Engineer: The target is an RNA-binding protein from the Terrabacteria group, possibly a single domain of it: MDKLGKILPQVLRRQPGGGRLLGTQVAVAFRSIIGAEPARLCDEVELRSGTLLVTTSSPALAHQLRLDAETIVERLNGLDLGRRVRALRVRIGRSTVVD

The starting antibody Fv is: VH: EVKLLESGPGLVQPSQTLSLTCTVSGFSVTDYGVSWVRQPPGKGLEWIAAIFAGDLELYNSALKSRLSINRDTSKSQVFLKMNSLQTEDTAIYFCTRDENLSLLGYWGPGTMVTVSS VL: DIQMTQSPPSLSASLGDKVTITCQASQDIRKFLAWYQQKPGKAPRQLIRYASKLELGTPSRFSGSGSGRDFSFSISNVASEDIASYYCLQFLGGLTFGAGTKLEIK

Predicted starting complex, target first:
């Protein structure tokens, strides 16, 4: 009943893993904060136990994200997305799609 | 070239629902967010809502209970709905490309919405 | 929510003057502040990002400064094309515009 209720809560309740969707919103906000081009270099972005874990194969981006970590965390918490972020941690990883 | 264009009903009556469309070109709404900003005649700018990749939605807290935002990526369109309109909702409504949750660098020309009996 | 107090609400200046507009945030926003120009009948244009960084195409007579809670925007050598309203925007937590400053040339 689109007219009588908010469609978004009903959509979220229909999706398995509702708690993961809130963590996904933090990941989306993170990608928006750093911009589209840097976000494409982040292979994984996950919020686990208040720590946002970012995996990138770019050492330059990893360095910059570590320098900006406190600021990024402040901006994420300023959005009040229903999950608090305490820390940002960056791993230098690799694409696992290599044959 | 990045372009945004608003469309809406022009004149609406109080208590009705406003439906606005932002049609974009030159970028994907899966890569960049779109924000709505309004400006009552002779007054300042007020950010209203945004939608980003992954369907993250942000709303101005004072207006949130009356707003919904969504998009159709296949049509390159973003939609804003505002219910329970009042005359104070009379404004020019702009859509703008949001890059870093802050950098509203590309704007549409705006569309005037008048709420009047 | 983060509030922005912008002053003055209006200014009248002569050509060649220097004018200054201020914004104060209700909390520390570091440098997450932008400045916009809106000419009559037009969409706003971003002039300055991150408190002090000029956007491409912004004349050098425009400047911004500040961090934390207190921010300033200045136009040196005011020209007739500077007739506009000017707005700050905080973007640390959500998005909040200041109330605006209308600049007129006498």

Where do they meet?

Analyst: On a mostly helical surface, around target residues 28–40 and 71–79. Every structure here, and every verdict on binding, comes from computation rather than measurement. Binder residues carry H: or L: for heavy or light chain, target residues have no prefix, and numbering is sequential along each chain. CDR-H3 sits against Ser32, Ile33 and Arg75, while H:Asp31 and L:Arg30 form salt bridges with Arg40 and Glu74.

Engineer: H:Leu101 packs against Ser32, Ile33 and Leu79, and L:Phe32 against Thr71 and Arg75. What do H:Leu101→Gly and L:Phe32→Ser do to binding?

Analyst: They are predicted to impair it severely. No reliable pose emerges, perhaps because two hydrophobic contacts disappear at once.

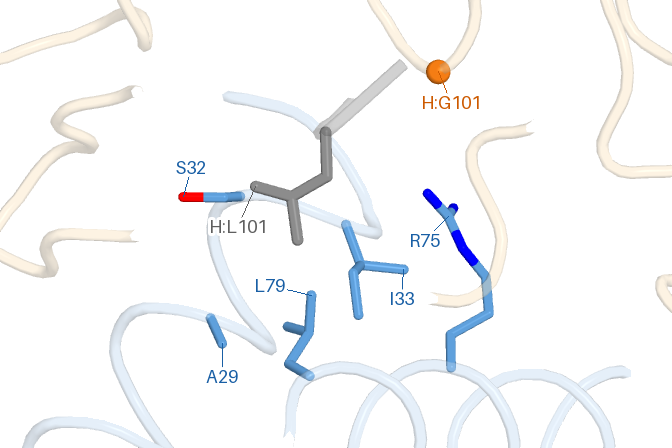
H:Leu101→Gly overlaid on the earlier pose near Ser32, Ile33 and Leu79, with the old side chain gray, the new one orange and target residues blue. Here and below, any dashes link polar atoms that lie close in one sampled model; the discussion ignores those that don't recur across predictions.

Engineer: Back at the start, what is your estimate for L:Phe32→Asp with L:Gly93→Lys? That glycine grazes Gly78.

Analyst: Binding is preserved, by this estimate. The pose shifts, L:Asp32 nearly lets go of Thr71 and Arg75, and H:Asn100 loses its hydrogen bond to Ile33. L:Lys93 lies against Glu74 and Gly78, which may compensate.

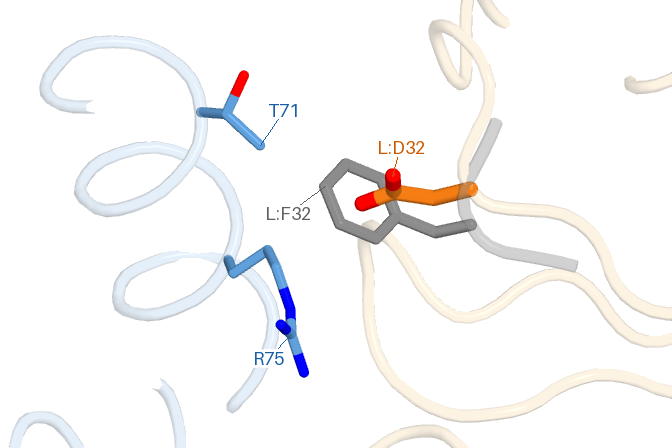
L:Phe32→Asp beside Thr71 and Arg75.

Engineer: H:Leu58 brushes Leu79 and Leu81, while L:Phe91 packs against Arg75 and hydrogen-bonds to it through its backbone. Would H:Leu58→Glu with L:Phe91→Met outcompete the running best?

Analyst: No, it is expected to lose badly, and its placement is uncertain. A charge beside two leucines could be costly, as could losing the ring.

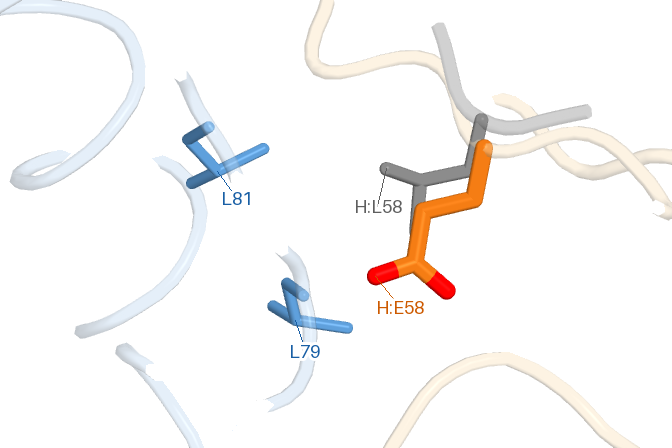
H:Leu58→Glu overlaid on the earlier pose near Leu79 and Leu81.

Engineer: Could H:Leu58→Phe with L:Gly93→Leu, at those light contacts with Leu79, Leu81 and Gly78, weaken the interaction?

Analyst: Yes, the prediction is much weaker, with no dependable pose. Crowding is possible, though lysine was accommodated at L:93.

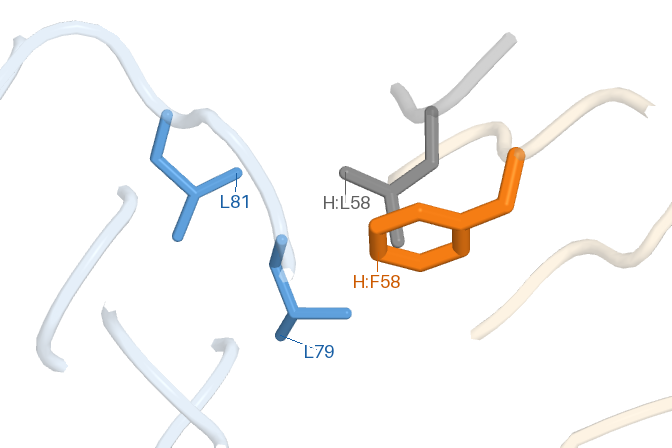
H:Leu58→Phe beside Leu79 and Leu81.

Engineer: H:Phe52 skims Ser32, and L:Leu92 rests on Glu74 and Arg75. After H:Phe52→Ser and L:Leu92→Lys, does the binder attach better?

Analyst: No, about as before in the model. H:Ser52 hydrogen-bonds to Ser32, perhaps offsetting looser contact at L:92 and lost contacts with Val28 and Ile33.

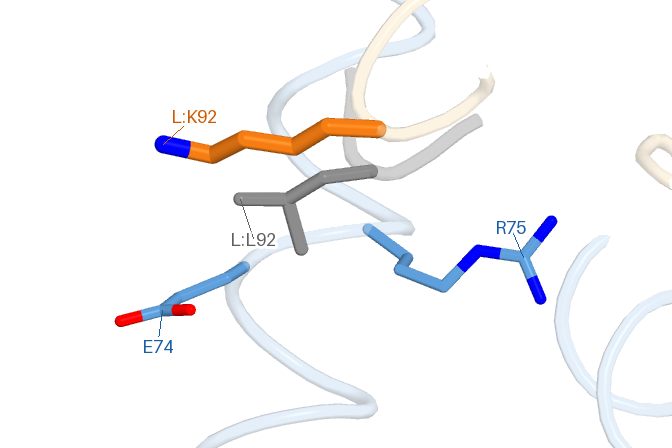
L:Leu92→Lys beside Glu74 and Arg75.

Engineer: H:Glu57 has no lasting contact, while H:Asn100 packs against Ile33 and hydrogen-bonds to the Ser32 and Ile33 backbone. What do H:Glu57→Gln and H:Asn100→Arg do?

Analyst: They leave predicted binding about unchanged. H:Gln57 stays clear of the target. The arginine gives up those hydrogen bonds but stretches along Ile33, Ile34 and Gly35, apparently an even trade.

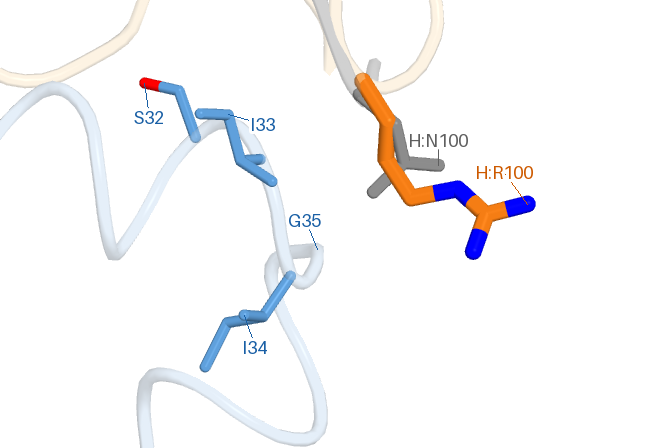
H:Asn100→Arg beside Ser32, Ile33, Ile34 and Gly35.

Engineer: What is your estimate for H:Phe52→Ser with H:Ala53→Phe? They only just reach Ser32 and Val28, respectively.

Analyst: Much stronger binding, by this estimate, and this becomes the running best. H:Ser52 again bonds to Ser32, and H:Phe53 covers Arg31, Ser32, Gly35 and Ala36, although H:Leu56 and H:Leu101 lose some packing. Small glycine and alanine plausibly leave a flat surface for the ring. The serine brought no net gain earlier, which points toward the ring without isolating it.

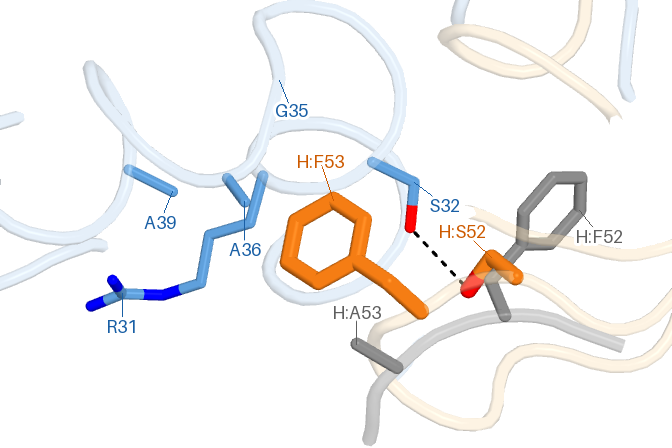
H:Ala53→Phe and H:Phe52→Ser near Arg31, Ser32, Gly35 and Ala36, with the old binder overlaid on the new pose.

Engineer: H:Leu58 now packs against Leu79, and H:Leu101 against Ser32. Would H:Leu58→Asp with H:Leu101→Phe outcompete the running best?

Analyst: No, it is predicted to lose heavily. The pose moves, and while H:Phe101 keeps leucine's contacts, H:Asp58 hardly reaches Leu79. A carboxylate probably suits that hydrophobic neighbor poorly.

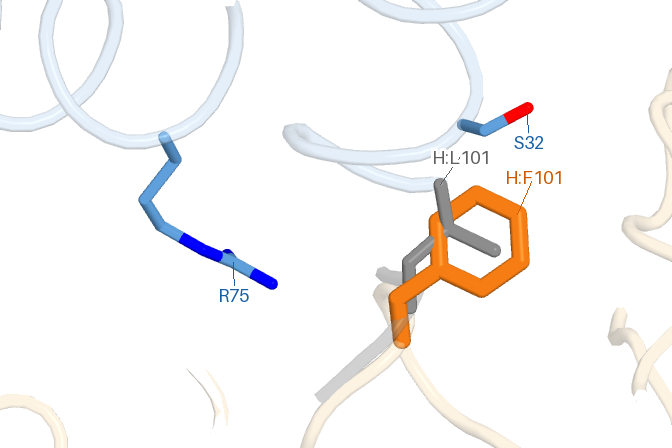
H:Leu101→Phe near Ser32 and Arg75, with the old binder overlaid on the new pose.

Engineer: L:Arg30 bonds to Thr71 and pairs with Glu74, while L:Phe91 now just brushes Arg75. Could L:Arg30→Tyr with L:Phe91→Trp weaken the interaction?

Analyst: Yes, the model says it does. Tryptophan packs against Arg75 and tyrosine against Glu74, but the salt bridge and hydrogen bond are gone, probably the greater loss.

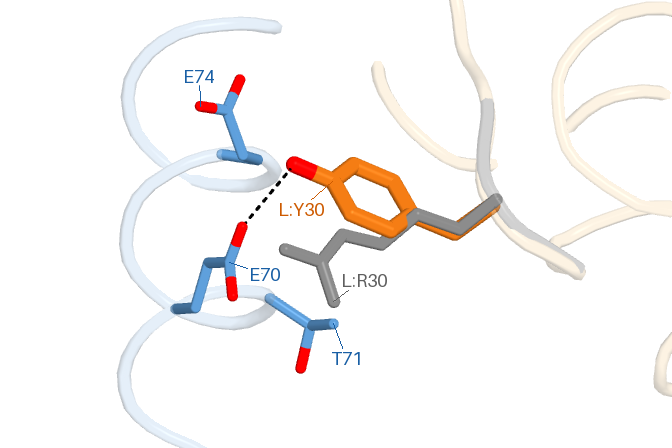
L:Arg30→Tyr near Glu70, Thr71 and Glu74, with the old binder overlaid on the new pose.

Engineer: With H:Phe53 spanning Arg31 to Ala36 and H:Leu101 on Ser32, do H:Phe53→Leu and H:Leu101→Met improve attachment?

Analyst: No, it attaches less well in the prediction. Methionine adds Ile33 and Leu79, but H:Leu53 misses Gly35 and Ala36, and L:Arg30 loses its bond to Thr71. Leucine may be a poor substitute for a flat ring.

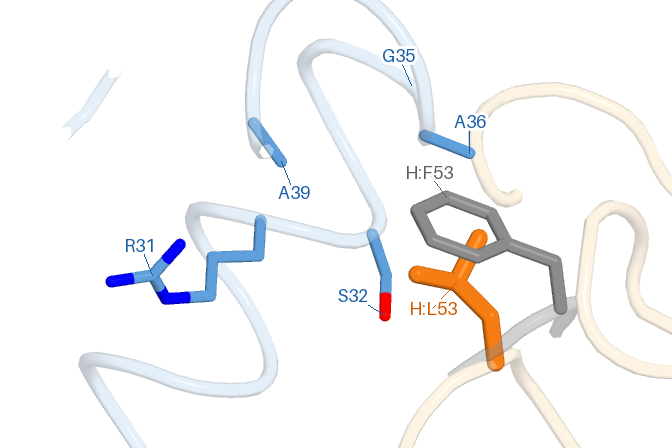
H:Phe53→Leu beside Arg31, Ser32, Gly35 and Ala36.

Engineer: H:Leu56 sits on Ala29, and H:Ser102 grazes Arg75. What do H:Leu56→Ser and H:Ser102→Asp do?

Analyst: They sharply impair predicted binding, leaving no trustworthy pose. Lost hydrophobic cover or the added charge could be responsible.

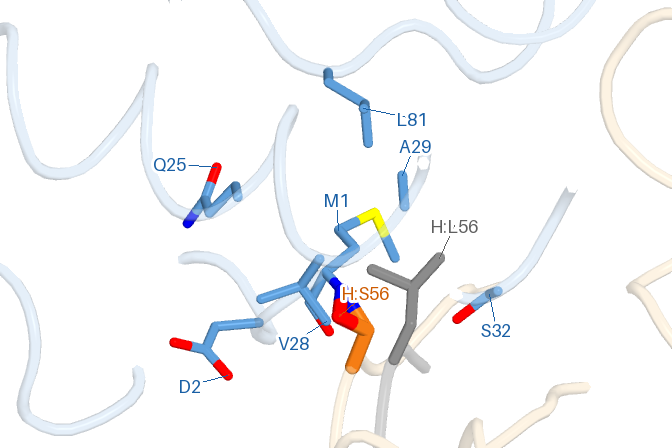
H:Leu56→Ser near Gln25, Val28, Ala29 and Ser32.

Engineer: What is your estimate for H:Phe53→Tyr, on the Gly35 patch, with L:Leu92→Asn, on Glu74 and Arg75?

Analyst: Much weaker binding, by this estimate. Tyrosine keeps the ring's contacts and adds a hydrogen bond to Arg31's backbone, while asparagine loosens its hold. Lysine loosened it too without a net penalty, so the contacts don't explain a drop this large.

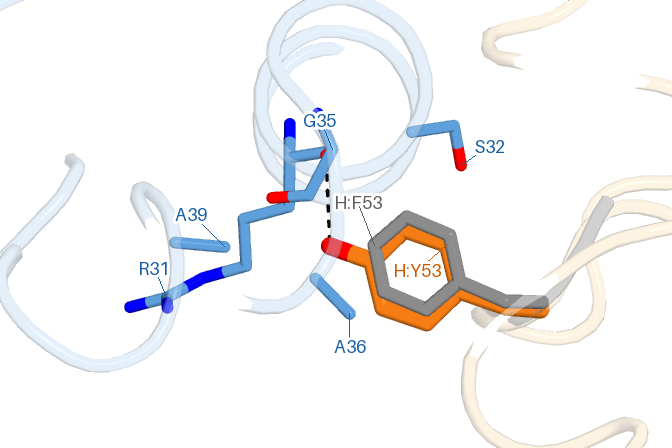
H:Phe53→Tyr beside Arg31, Ser32, Gly35 and Ala36.

Engineer: H:Leu103 has no stable contact, and L:Gly94 skims Gly78 and Leu79. Would H:Leu103→Ser with L:Gly94→Leu outcompete the running best?

Analyst: Yes, it is expected to, and both mutations carry forward. L:Leu94 packs against Leu79 and makes a backbone-to-backbone hydrogen bond with Gly78. L:Phe91 regains its bond to Arg75, though L:Arg30 loses Thr71. The leucine pairing is a plausible cause, but H:Ser103, still away from the target, could act indirectly.

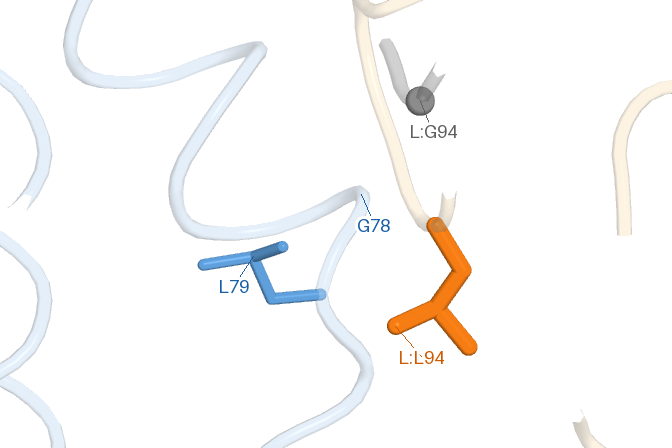
L:Gly94→Leu beside Gly78 and Leu79.

Engineer: H:Gly54 lightly touches Val28 and Ser32, and L:Phe32 still lies on Thr71 and Arg75. Could H:Gly54→Asp with L:Phe32→Leu weaken the interaction?

Analyst: Unlikely; it is predicted to strengthen it, making this the running best. H:Asp54 packs against Val28 and forms a salt bridge with Arg31, L:Leu32 keeps the ring's contacts, and H:Leu56 returns to Val28. The new charge pair may well contribute.

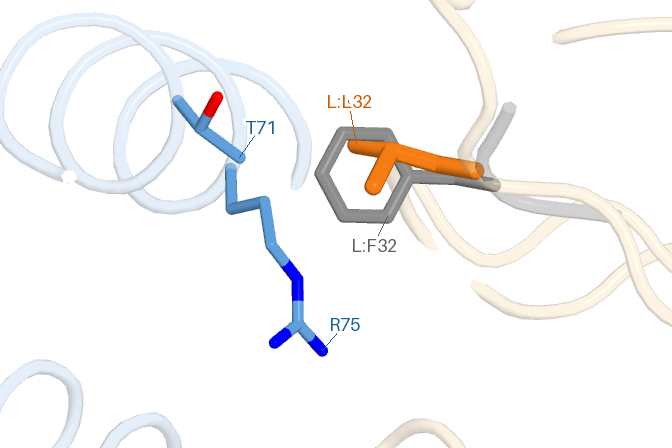
L:Phe32→Leu beside Thr71 and Arg75.

Engineer: In this background, H:Phe53 and H:Leu101 still flank Ser32. Do H:Phe53→Leu and H:Leu101→Met improve attachment now?

Analyst: No, modelled attachment is far poorer. Methionine reaches Leu79, but H:Leu53 drops Arg31 and Gly35, and H:Leu56 trades Val28 for Gln25. Reduced coverage at H:53 is again a likely cost.

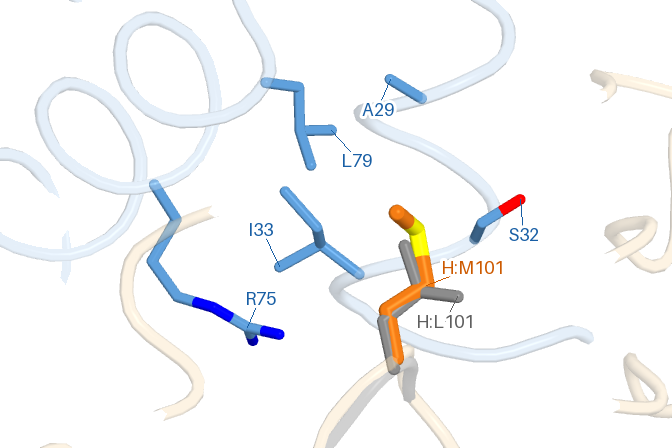
H:Leu101→Met near Ser32, Ile33, Arg75 and Leu79.

Engineer: H:Leu58 packs against Leu79, while L:Leu94 now only brushes Gly78 and Leu79. What do H:Leu58→Glu and L:Leu94→Asp do?

Analyst: They greatly impair computed binding, and no convincing pose remains. Two carboxylates beside Leu79 would probably shed water without finding charged partners.

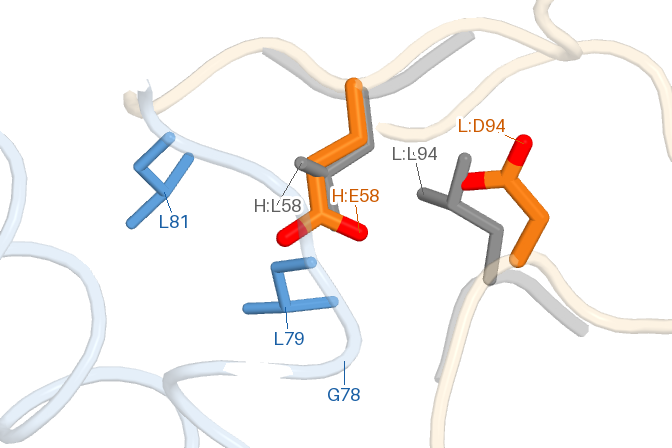
H:Leu58→Glu and L:Leu94→Asp overlaid on the earlier pose near Gly78, Leu79 and Leu81.

Engineer: L:Arg30 now pairs with both Glu70 and Glu74, and L:Leu32 rests on Thr71 and Arg75. What is your estimate for L:Arg30→Tyr with L:Leu32→Thr?

Analyst: Weaker binding, by this estimate. Tyrosine packs against both glutamates and hydrogen-bonds to Glu70, but cannot offset their charge. Threonine scarcely reaches Thr71. Either loss could matter.

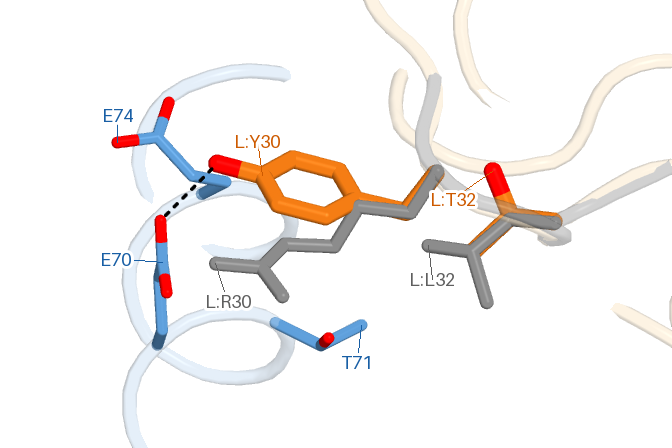
L:Arg30→Tyr and L:Leu32→Thr near Glu70, Thr71 and Glu74, with the old binder overlaid on the new pose.

Engineer: H:Asp54 pairs with Arg31, and H:Ser102 grazes Arg75. Would H:Asp54→Thr with H:Ser102→Asp outcompete the running best?

Analyst: No, it is expected to fall far behind. Threonine hydrogen-bonds to Ser32 and Val28's backbone but loses the salt bridge, while H:Asp102 gains one with Arg75. The two bridges may not be equivalent, though contacts alone don't account for the size of the drop.

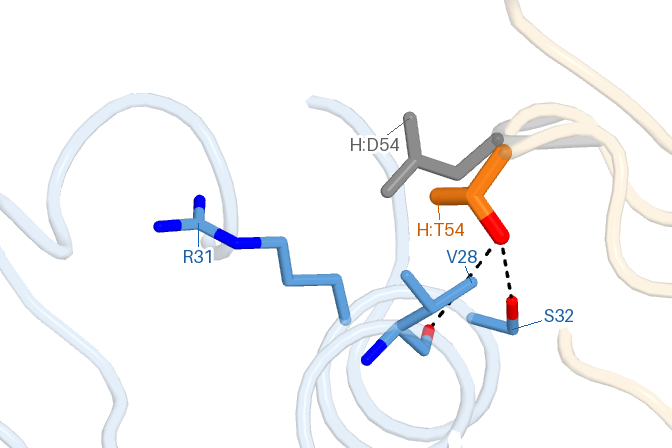
H:Asp54→Thr beside Val28, Arg31 and Ser32.

Engineer: Which design is best overall?

Analyst: The one carrying H:Phe52→Ser, H:Ala53→Phe, H:Gly54→Asp, H:Leu103→Ser, L:Phe32→Leu and L:Gly94→Leu. It has a confidently modelled interface and is predicted to bind far better than the start: VH: EVKLLESGPGLVQPSQTLSLTCTVSGFSVTDYGVSWVRQPPGKGLEWIAAISFDDLELYNSALKSRLSINRDTSKSQVFLKMNSLQTEDTAIYFCTRDENLSSLGYWGPGTMVTVSS VL: DIQMTQSPPSLSASLGDKVTITCQASQDIRKLLAWYQQKPGKAPRQLIRYASKLELGTPSRFSGSGSGRDFSFSISNVASEDIASYYCLQFLGLLTFGAGTKLEIK

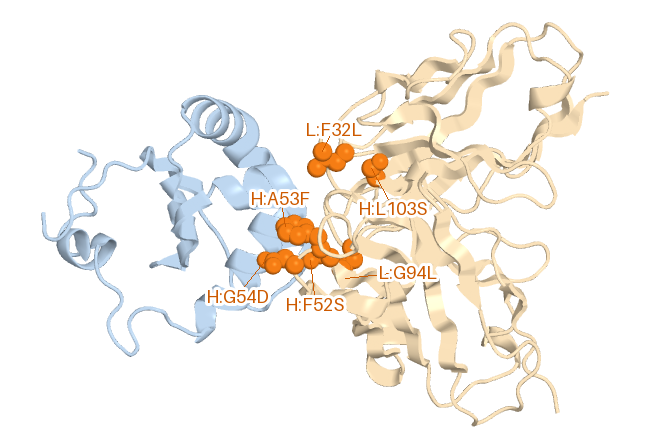
The final complex, with the target pale blue, the binder pale orange and side chains that differ from the start as orange spheres.

Engineer: What does this target want from a binder?

Analyst: The predictions favor a CDR-H2 with serine at H:52 bonding to Ser32, phenylalanine at H:53 over Gly35 and Ala36, and aspartate at H:54 facing Arg31. They favor leucines at H:56 by Val28 and Ala29, at H:58 and L:94 by Leu79, and at H:101 by Ser32. Arg75 takes backbone hydrogen bonds from H:100, H:101 and L:91, with leucines at L:32 and L:92 alongside. At the edges, H:Asp31 meets Arg40, and L:Arg30 meets Glu70 and Glu74.

They disfavor acids near Leu79 or at H:102, stripping hydrophobic side chains from H:56 or H:101, and replacing H:Phe53 or L:Arg30. An extra hydrogen bond or salt bridge does not guarantee a gain. Since mutations came in pairs, each single-position preference remains an inference.